Side-chain swaps in a nanobody modelled against a DUF2288 domain-containing protein

The starting design was a 122-residue nanobody (VHH), modelled with its three CDR loops and part of its framework against a DUF2288 domain-containing protein from Pseudomonadota. Every structure and binding outcome described here was computed, not measured.

Target sequence: MQDEFKSLRDKLHAEFAQVDWKEIERFFSRGMLINVSKELDLLAVAEAMANDDRKSVQFWIDSGGVARMTDDIALDFARRQPALWAVVVAPWILVQERIIH

Starting nanobody sequence: QVQLQESGGGSVQAGGSLKLSCAASGRDFSRFNVGWFRQAPGQDREFVATIIPDGNTYYADSVKGRFTISRDNAKNTGYLQMNSLKPEDTAVYYCAAIDPNFGGLGSVTYYWGQGTQVTVSS

Structure prediction before any mutation:
């Protein structure tokens, strides 16, 4: 954790970003993208992954809320160009479609 | 590379207000998160607030409710409105551009300004 942050949550909020698909597309082919469903709190998932909270992460995987990005989702993002949230939890990049109303 | 210059610092009495600006030149500022950090004498630099390109904000607990971060992407400028200032807010305030391009493994990049002094007297 960088010295400027007193907590992991502060760091995740500073590094949390809206991205275009083209900015992260190259990581899809490397298997580094994790899709987080719209119903979940992206930064709560990121924090749990960074803290190695295996129980919470496994629960979200089992319920379908967290998964490696599939070809179908990647194609959909490439075609629709939705607003995406992303945050790095090395070696992963967590990605979530932003709900805009 | 992006270069950042803070301005708007100065001396105020407790309870007063100041507005800091962070002017950017160089690369496309509108794609970066903007952060404000501060360093008091004898302390580590600490996080104050961040704002992403689309306006979502987050604040450290110590400033929540008193400080407001904003940005004007057309002017390549970030702002920190500081109200209800306390002597404890005395610090050099730094603007940061945080590059969300997710280049190489774990490589979020920070670009730092030179800092502006804020002094709050009792």
């Amino acid at each position: 954790m960088q010295d400027e942050f007193k907590s992991l949550r502060d760091k995740l909020h500073a590094e949390f970003a809206q991205v275009d698909w083209k900015e992260i597309e190259r990581f899809f082919s490397r298997g580094m993208l994790i899709n987080v469903s719209k119903e979940l709190d992206l930064l709560a998932v990121a924090e749990a992954m960074a803290n190695d909270d295996r129980k919470s992460v496994q629960f979200w995987i089992d319920s379908g809320g967290v998964a490696r990005m599939t070809d179908d989702i990647a194609l959909d993002f490439a075609r629709r160009q939705p607003a995406l949230w992303a945050v790095v939890v090395a070696p992963w990049i967590l990605v979530q479609e932003r709900i805009i109303h | 590379q992006v270069q950042l210059q803070e301005s708007g610092g100065g001396s105020v009495q407790a309870g007063g207000s100041l507005k800091l600006s962070c002017a950017a030149s160089g690369r496309d500022f509108s794609r970066f998160n903007v952060g404000w950090f501060r360093q008091a004498p004898g302390q580590d630099r600490e996080f104050v607030a961040t704002i992403i390109p689309d306006g979502n904000t987050y604040y450290a607990d110590s400033v929540k409710g008193r400080f407001t971060i904003s940005r004007d992407n057309a002017k390549n400028t970030g702002y920190l409105q500081m109200n209800s200032l306390k002597p404890e807010d005395t610090a050099v305030y730094y603007c940061a551009a945080i590059d969300p391009n997710f280049g190489g493994l774990g490589s979020v990049t920070y670009y730092w300004g030179q800092g502006t002094q804020v002094t709050v007297s009792s």

Residues were numbered sequentially along each chain, not by an antibody scheme. The binder's framework lay against target E4, F5 and K6, while its CDRs covered the helix bearing target D10 to E15 and the strands bearing A17 and W85. All swaps were in the binder, and each mutant was made from and compared with the parent, the best design up to that point.

With N33Q and Y58F together, the binder's predicted hold on the target was far weaker. Binder N33 in CDR1 had hydrogen-bonded to the backbone of target A14 and F16, and Y58 in CDR2 to target D10. Glutamine lengthened the first side chain and phenylalanine removed the hydroxyl from the second. No reliable pose emerged, and either swap could have been responsible.

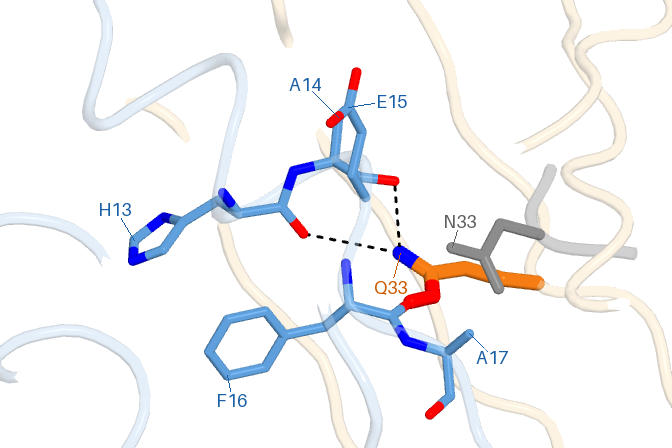
N33Q beside target H13 to A17, with the old side chain in gray, the new one in orange and target residues in blue. Dashes in these pictures mark polar contacts in a single prediction; the description keeps to bonds found in a majority of the models.

G104D left predicted binding about level. This CDR3 glycine had only grazed target R26, and the aspartate found no steady partner, so the added charge apparently went unused. Binder W112 lost its packing on target E4 at no evident cost.

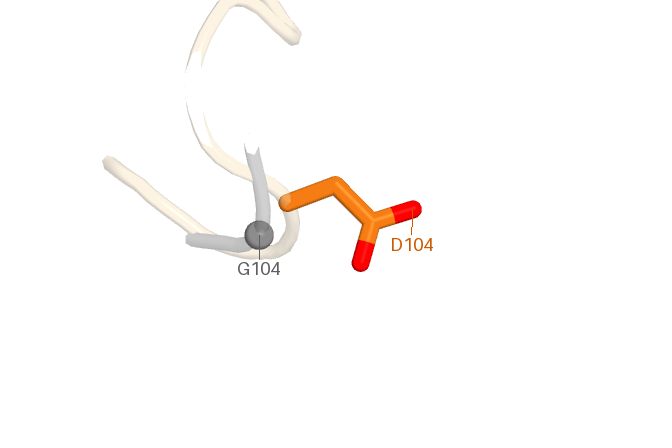
G104D, with no target residue near enough to be drawn.

N33A brought a large loss in predicted engagement of the target. Alanine had no amide to bond with the backbone of target A14 and F16, and the binder could not be placed with confidence. This single swap suggested that those bonds anchored the complex.

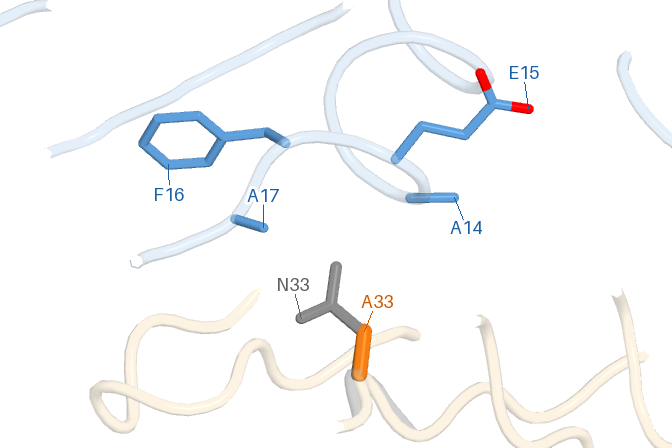
N33A laid onto the parent's pose, beside target A14 to A17.

The mutant carrying D54Y and G104T was predicted to bind about as tightly as the parent. In CDR2, tyrosine kept the aspartate's hydrogen bond and packing with target Q18, and replaced its salt bridge to target R98 with packing. Binder T104 gained a backbone hydrogen bond to target R30. Both positions seemed tolerant, although opposing effects could have cancelled, and neither swap was retained.

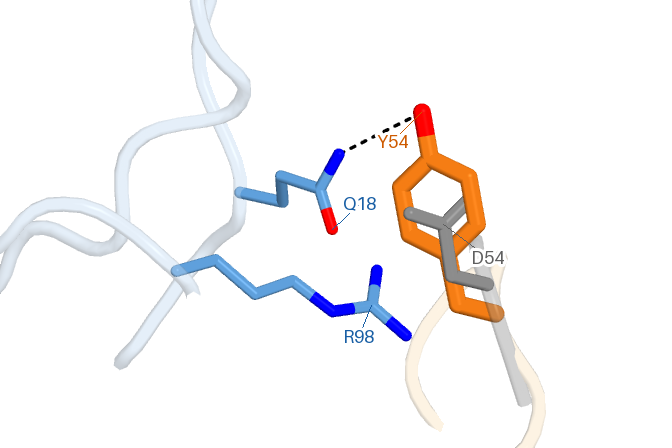
D54Y beside target Q18 and R98.

In the N33V mutant, predicted recognition of the target was far poorer, with no dependable pose. Valine offered bulk but, like alanine, no side-chain hydrogen bonds. The backbone of target A14 and F16 appeared to need a polar partner.

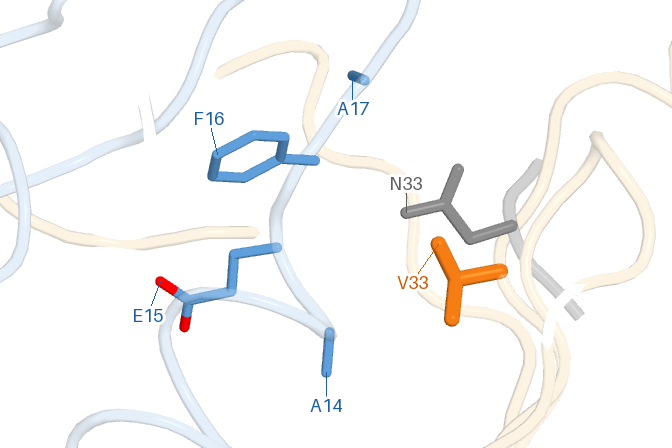
N33V beside target A14 to A17.

T50K greatly weakened the binder's modelled hold. The small CDR2 threonine had packed on target A14, and with lysine there the complex had no settled arrangement. A long, charged side chain probably could not fit so close to the target helix.

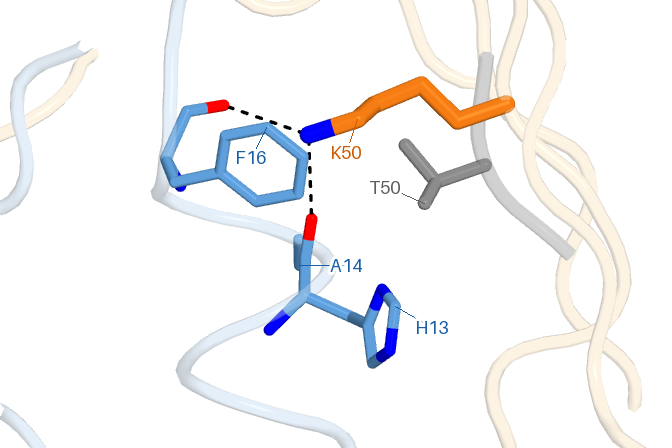
T50K beside target H13, A14 and F16.

The CDR3 pair I98L and G103A sent predicted binding sharply downward. Binder I98 had only brushed target A14, and G103 had lain at the edge of target R26 and F27. Such light contacts did not explain why no trustworthy pose was found, though altered branching or lost glycine flexibility might have disturbed the loop.

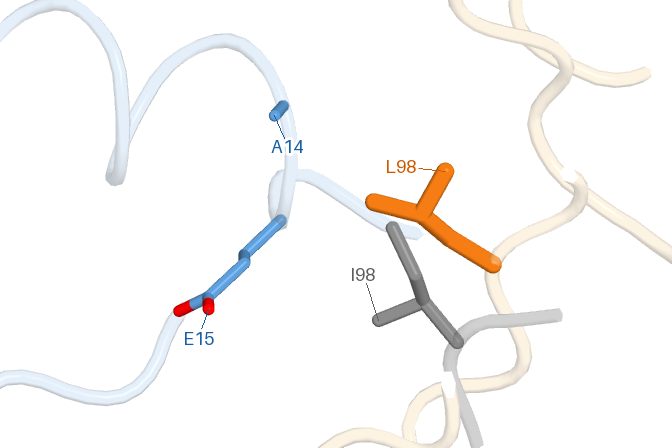
I98L beside target A14 and E15.

For Y58F with G106S, the predicted outcome was a large loss of engagement, and the binder's placement was uncertain. Phenylalanine kept the ring that had packed on target D10 and H13 but could not hydrogen-bond to D10. Serine replaced a CDR3 glycine that had just reached target V88. Suspicion fell on Y58F, now common to two failed mutants, but it had not been isolated.

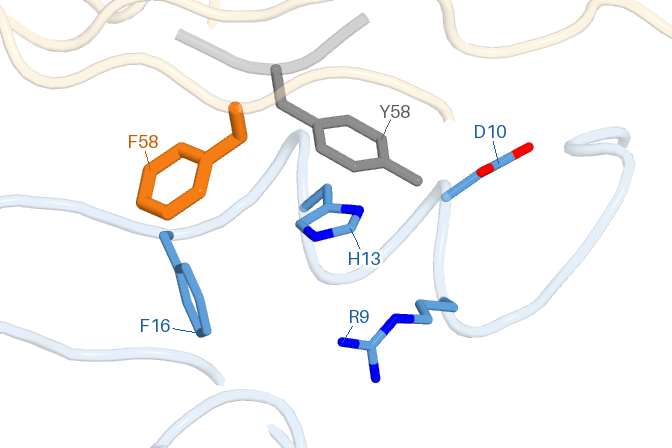
Y58F beside target R9, D10, H13 and F16.

The complex with T50D and Y110H was predicted to be much looser than the parent's and had no reliable pose. Aspartate brought a charge to the position that had packed on target A14. Histidine shortened a CDR3 tyrosine that had packed on target Q2, F5 and E15 and hydrogen-bonded to E15. The two effects could not be separated.

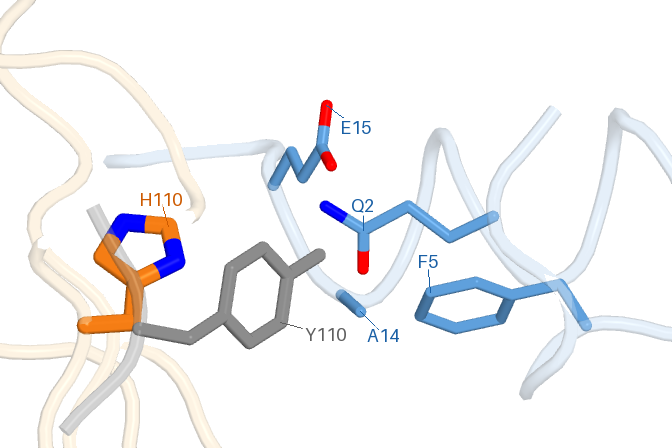
Y110H laid onto the parent's pose, beside target Q2, F5, A14 and E15.

With Y58L alone, modelled recognition was far poorer. Leucine lacked both the hydroxyl that had bonded to target D10 and the flat ring that had rested on D10 and H13, and no convincing pose remained. Hydrophobic bulk was evidently not enough at this position.

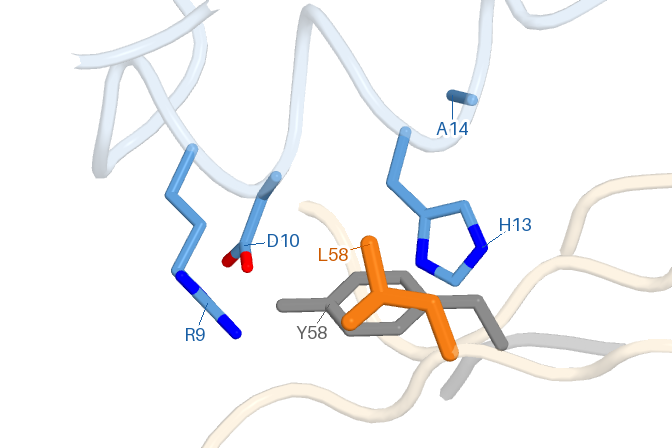
Y58L beside target R9, D10, H13 and A14.

Combining Y58L with G106E left the predicted hold far weaker than the parent's, again without a credible pose. Glutamate placed a charge where glycine had skirted the nonpolar target V88, but losing the tyrosine's contacts with target D10 and H13 could have accounted for the result by itself.

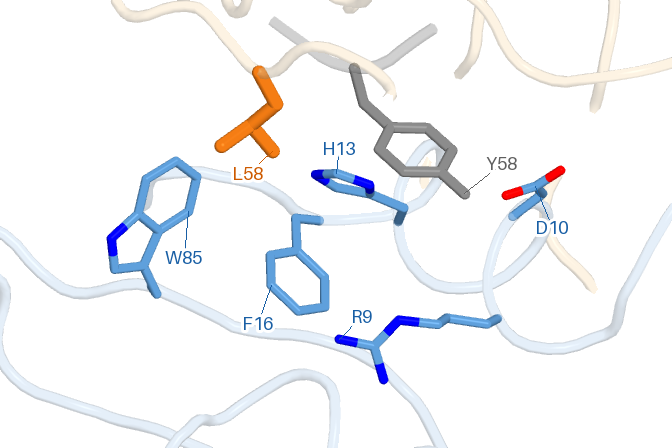
Y58L beside target R9, D10, H13, F16 and W85.

Y110K moved predicted binding downward. Lysine formed a salt bridge with target E15 and packed on A14, but gave up the tyrosine's packing on target Q2 and F5, and the pose shifted. Binder F37 moved from target E4 to H13 and A14, and binder Q43 bonded to target K6. Binder R45 lost its packing on target E4, and N33 its bond to target A14. The charge pair apparently could not replace a ring that helped seat the binder.

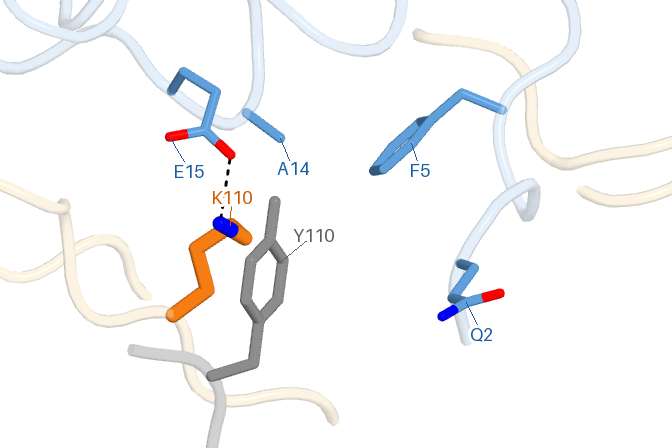
Y110K beside target Q2, F5, A14 and E15.

I52R with G106P improved predicted engagement. In CDR2, isoleucine had packed on target W85, whereas arginine hydrogen-bonded to the backbone of target H13 and packed on F16. Where glycine had scarcely met target V88, proline packed on a hydrophobic patch formed by target F27, M32, V88 and I93, and may also have stiffened CDR3. Binder F102 gained a backbone hydrogen bond to target R26. Neither swap could be credited alone, and both passed into the new parent.

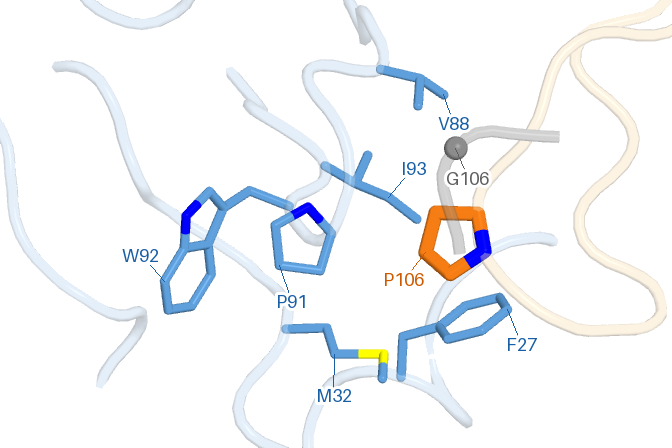
G106P beside target F27, M32, V88, P91, W92 and I93, with the old binder laid onto the new pose.

The mutant with T50N and G103V was predicted to bind less tightly than this parent. Asparagine still packed on target A14 and added a hydrogen bond to H13. However, binder G103 had by now formed a backbone hydrogen bond to target R26, which valine only grazed. Binder V108 also lost its packing on target V88. These losses may have outweighed the gains, which included binder E46 pairing with target K6 and binder P100 packing on target E15.

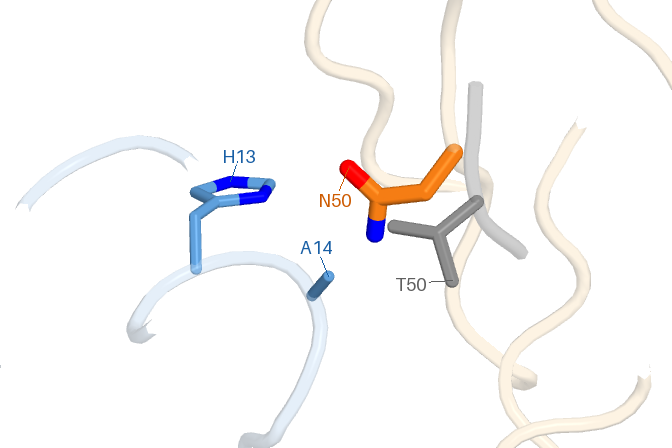
T50N beside target H13 and A14.

In the P100L mutant, predicted recognition was better. The CDR3 proline had packed on target A17, and leucine reached both A17 and A86, plausibly covering more of the nonpolar strand surface. Binder R52 gained packing on target W85, while binder V108 lost contact with target V88. This mutant became the parent.

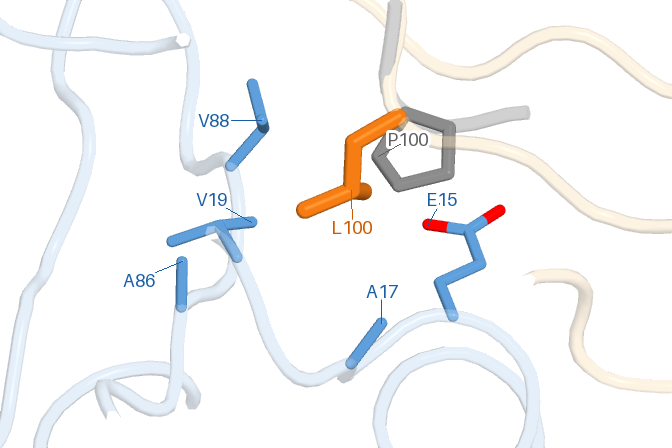
P100L beside target E15, A17, V19, A86 and V88.

I98L on its own weakened the predicted hold. In this parent the isoleucine packed on target A14 and E15, as did the leucine, so the direct contacts did not explain the loss. Although binder G104 gained a backbone hydrogen bond to target R30, binder R52 and L100 lost their packing on target W85 and A86, respectively. The change in branching may have displaced neighbouring side chains.

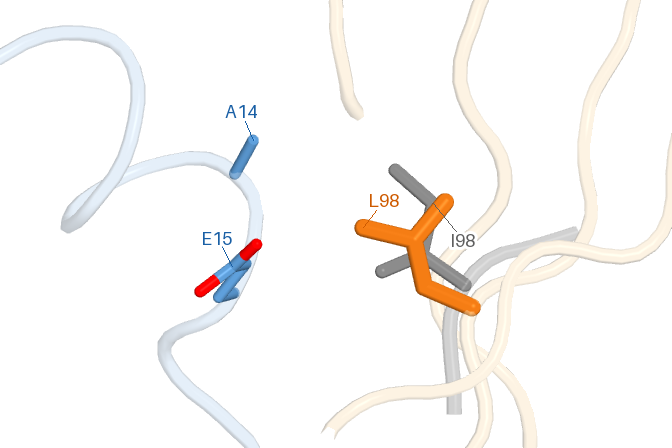
I98L beside target A14 and E15.

Y58H with Y110F drove predicted binding steeply downward and gave no reliable pose. Both positions stayed aromatic, but histidine was probably too short to reproduce the bond to target D10, and phenylalanine had no hydroxyl for target E15. Since other swaps at binder position 58 had fared as badly, the cost of Y110F remained unknown.

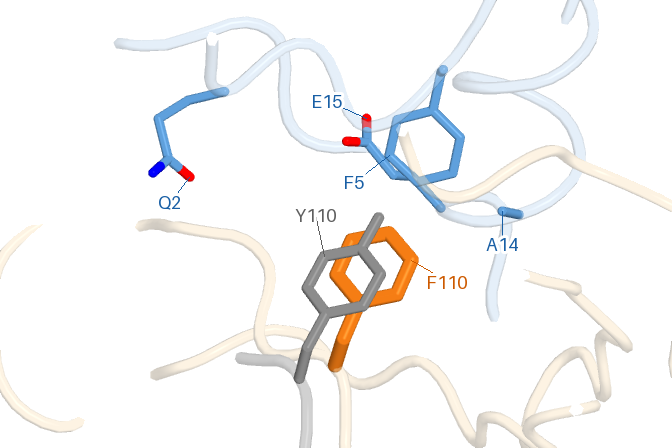
Y110F beside target Q2, F5, A14 and E15.

The modelled outcome of L100D was a large loss of engagement, with no stable placement of the binder. Leucine had packed on target A17 and A86. Aspartate would have brought a negative charge onto this nonpolar surface and close to target E15, both probably unfavourable.

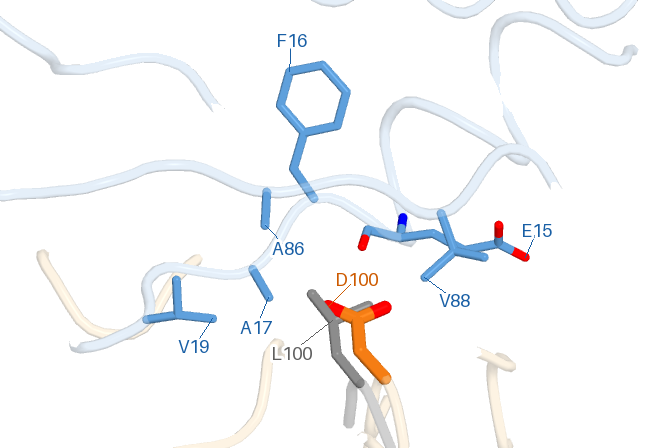
L100D beside target E15, F16, A17, V19, A86 and V88.

The complex with F32A and F102L was predicted to be tighter than the parent's. Binder position 32 in CDR1 had no steady target contact before or after. In CDR3, F102 had packed on target V19, E23, I24, F27 and I93, and leucine kept only E23 and F27, along with the backbone hydrogen bond to R26. Binder R45 gained a salt bridge to target E4, while L100 lost its packing on target A86. The contacts did not readily explain the gain, which could not be assigned to either swap. Both were kept.

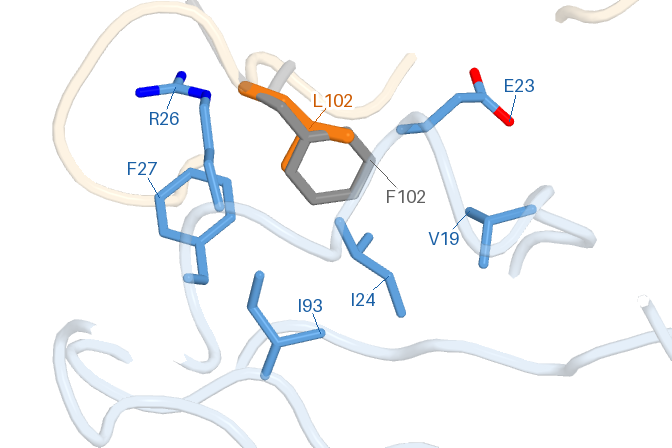
F102L beside target V19, E23, I24, R26, F27 and I93.

This mutant was the best design overall, carrying F32A, I52R, P100L, F102L and G106P. Its interface was modelled with confidence, and its predicted binding was far better than that of the starting design.

Final nanobody sequence: QVQLQESGGGSVQAGGSLKLSCAASGRDFSRANVGWFRQAPGQDREFVATIRPDGNTYYADSVKGRFTISRDNAKNTGYLQMNSLKPEDTAVYYCAAIDLNLGGLPSVTYYWGQGTQVTVSS

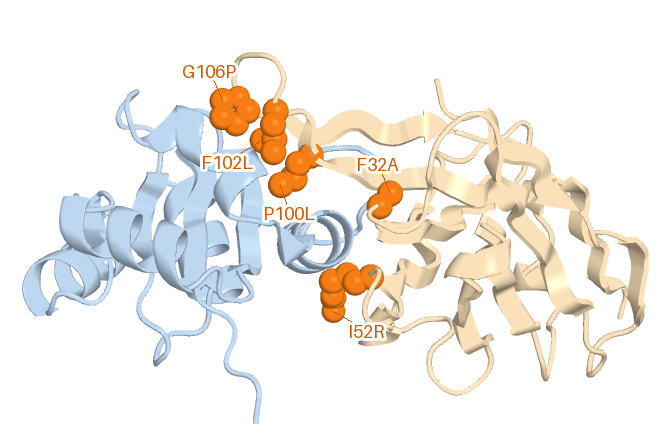
The whole final complex, with the target in pale blue, the binder in pale orange and the side chains that differ from the start as orange spheres.

Taken together, the predictions favoured precise polar partners for this target's D10 to F16 stretch: binder N33 for the backbone of A14 and F16, and binder Y58 and Y110 for the carboxylates of D10 and E15. Against target A14, they favoured a small, uncharged threonine at binder position 50 and isoleucine over leucine at 98. They also favoured nonpolar CDR3 side chains, with leucine at 100 over target A17 and, as parts of paired swaps, leucine at 102 on target F27 and proline at 106 on the F27, M32, V88 and I93 patch. Binder R52, introduced with that proline, supplied a further bond to the target backbone. Binder positions 54 and 104 appeared permissive. The predictions argued against replacing N33 or either tyrosine, against lysine at 50 or aspartate at 100, and, less certainly, against adding a side chain to G103.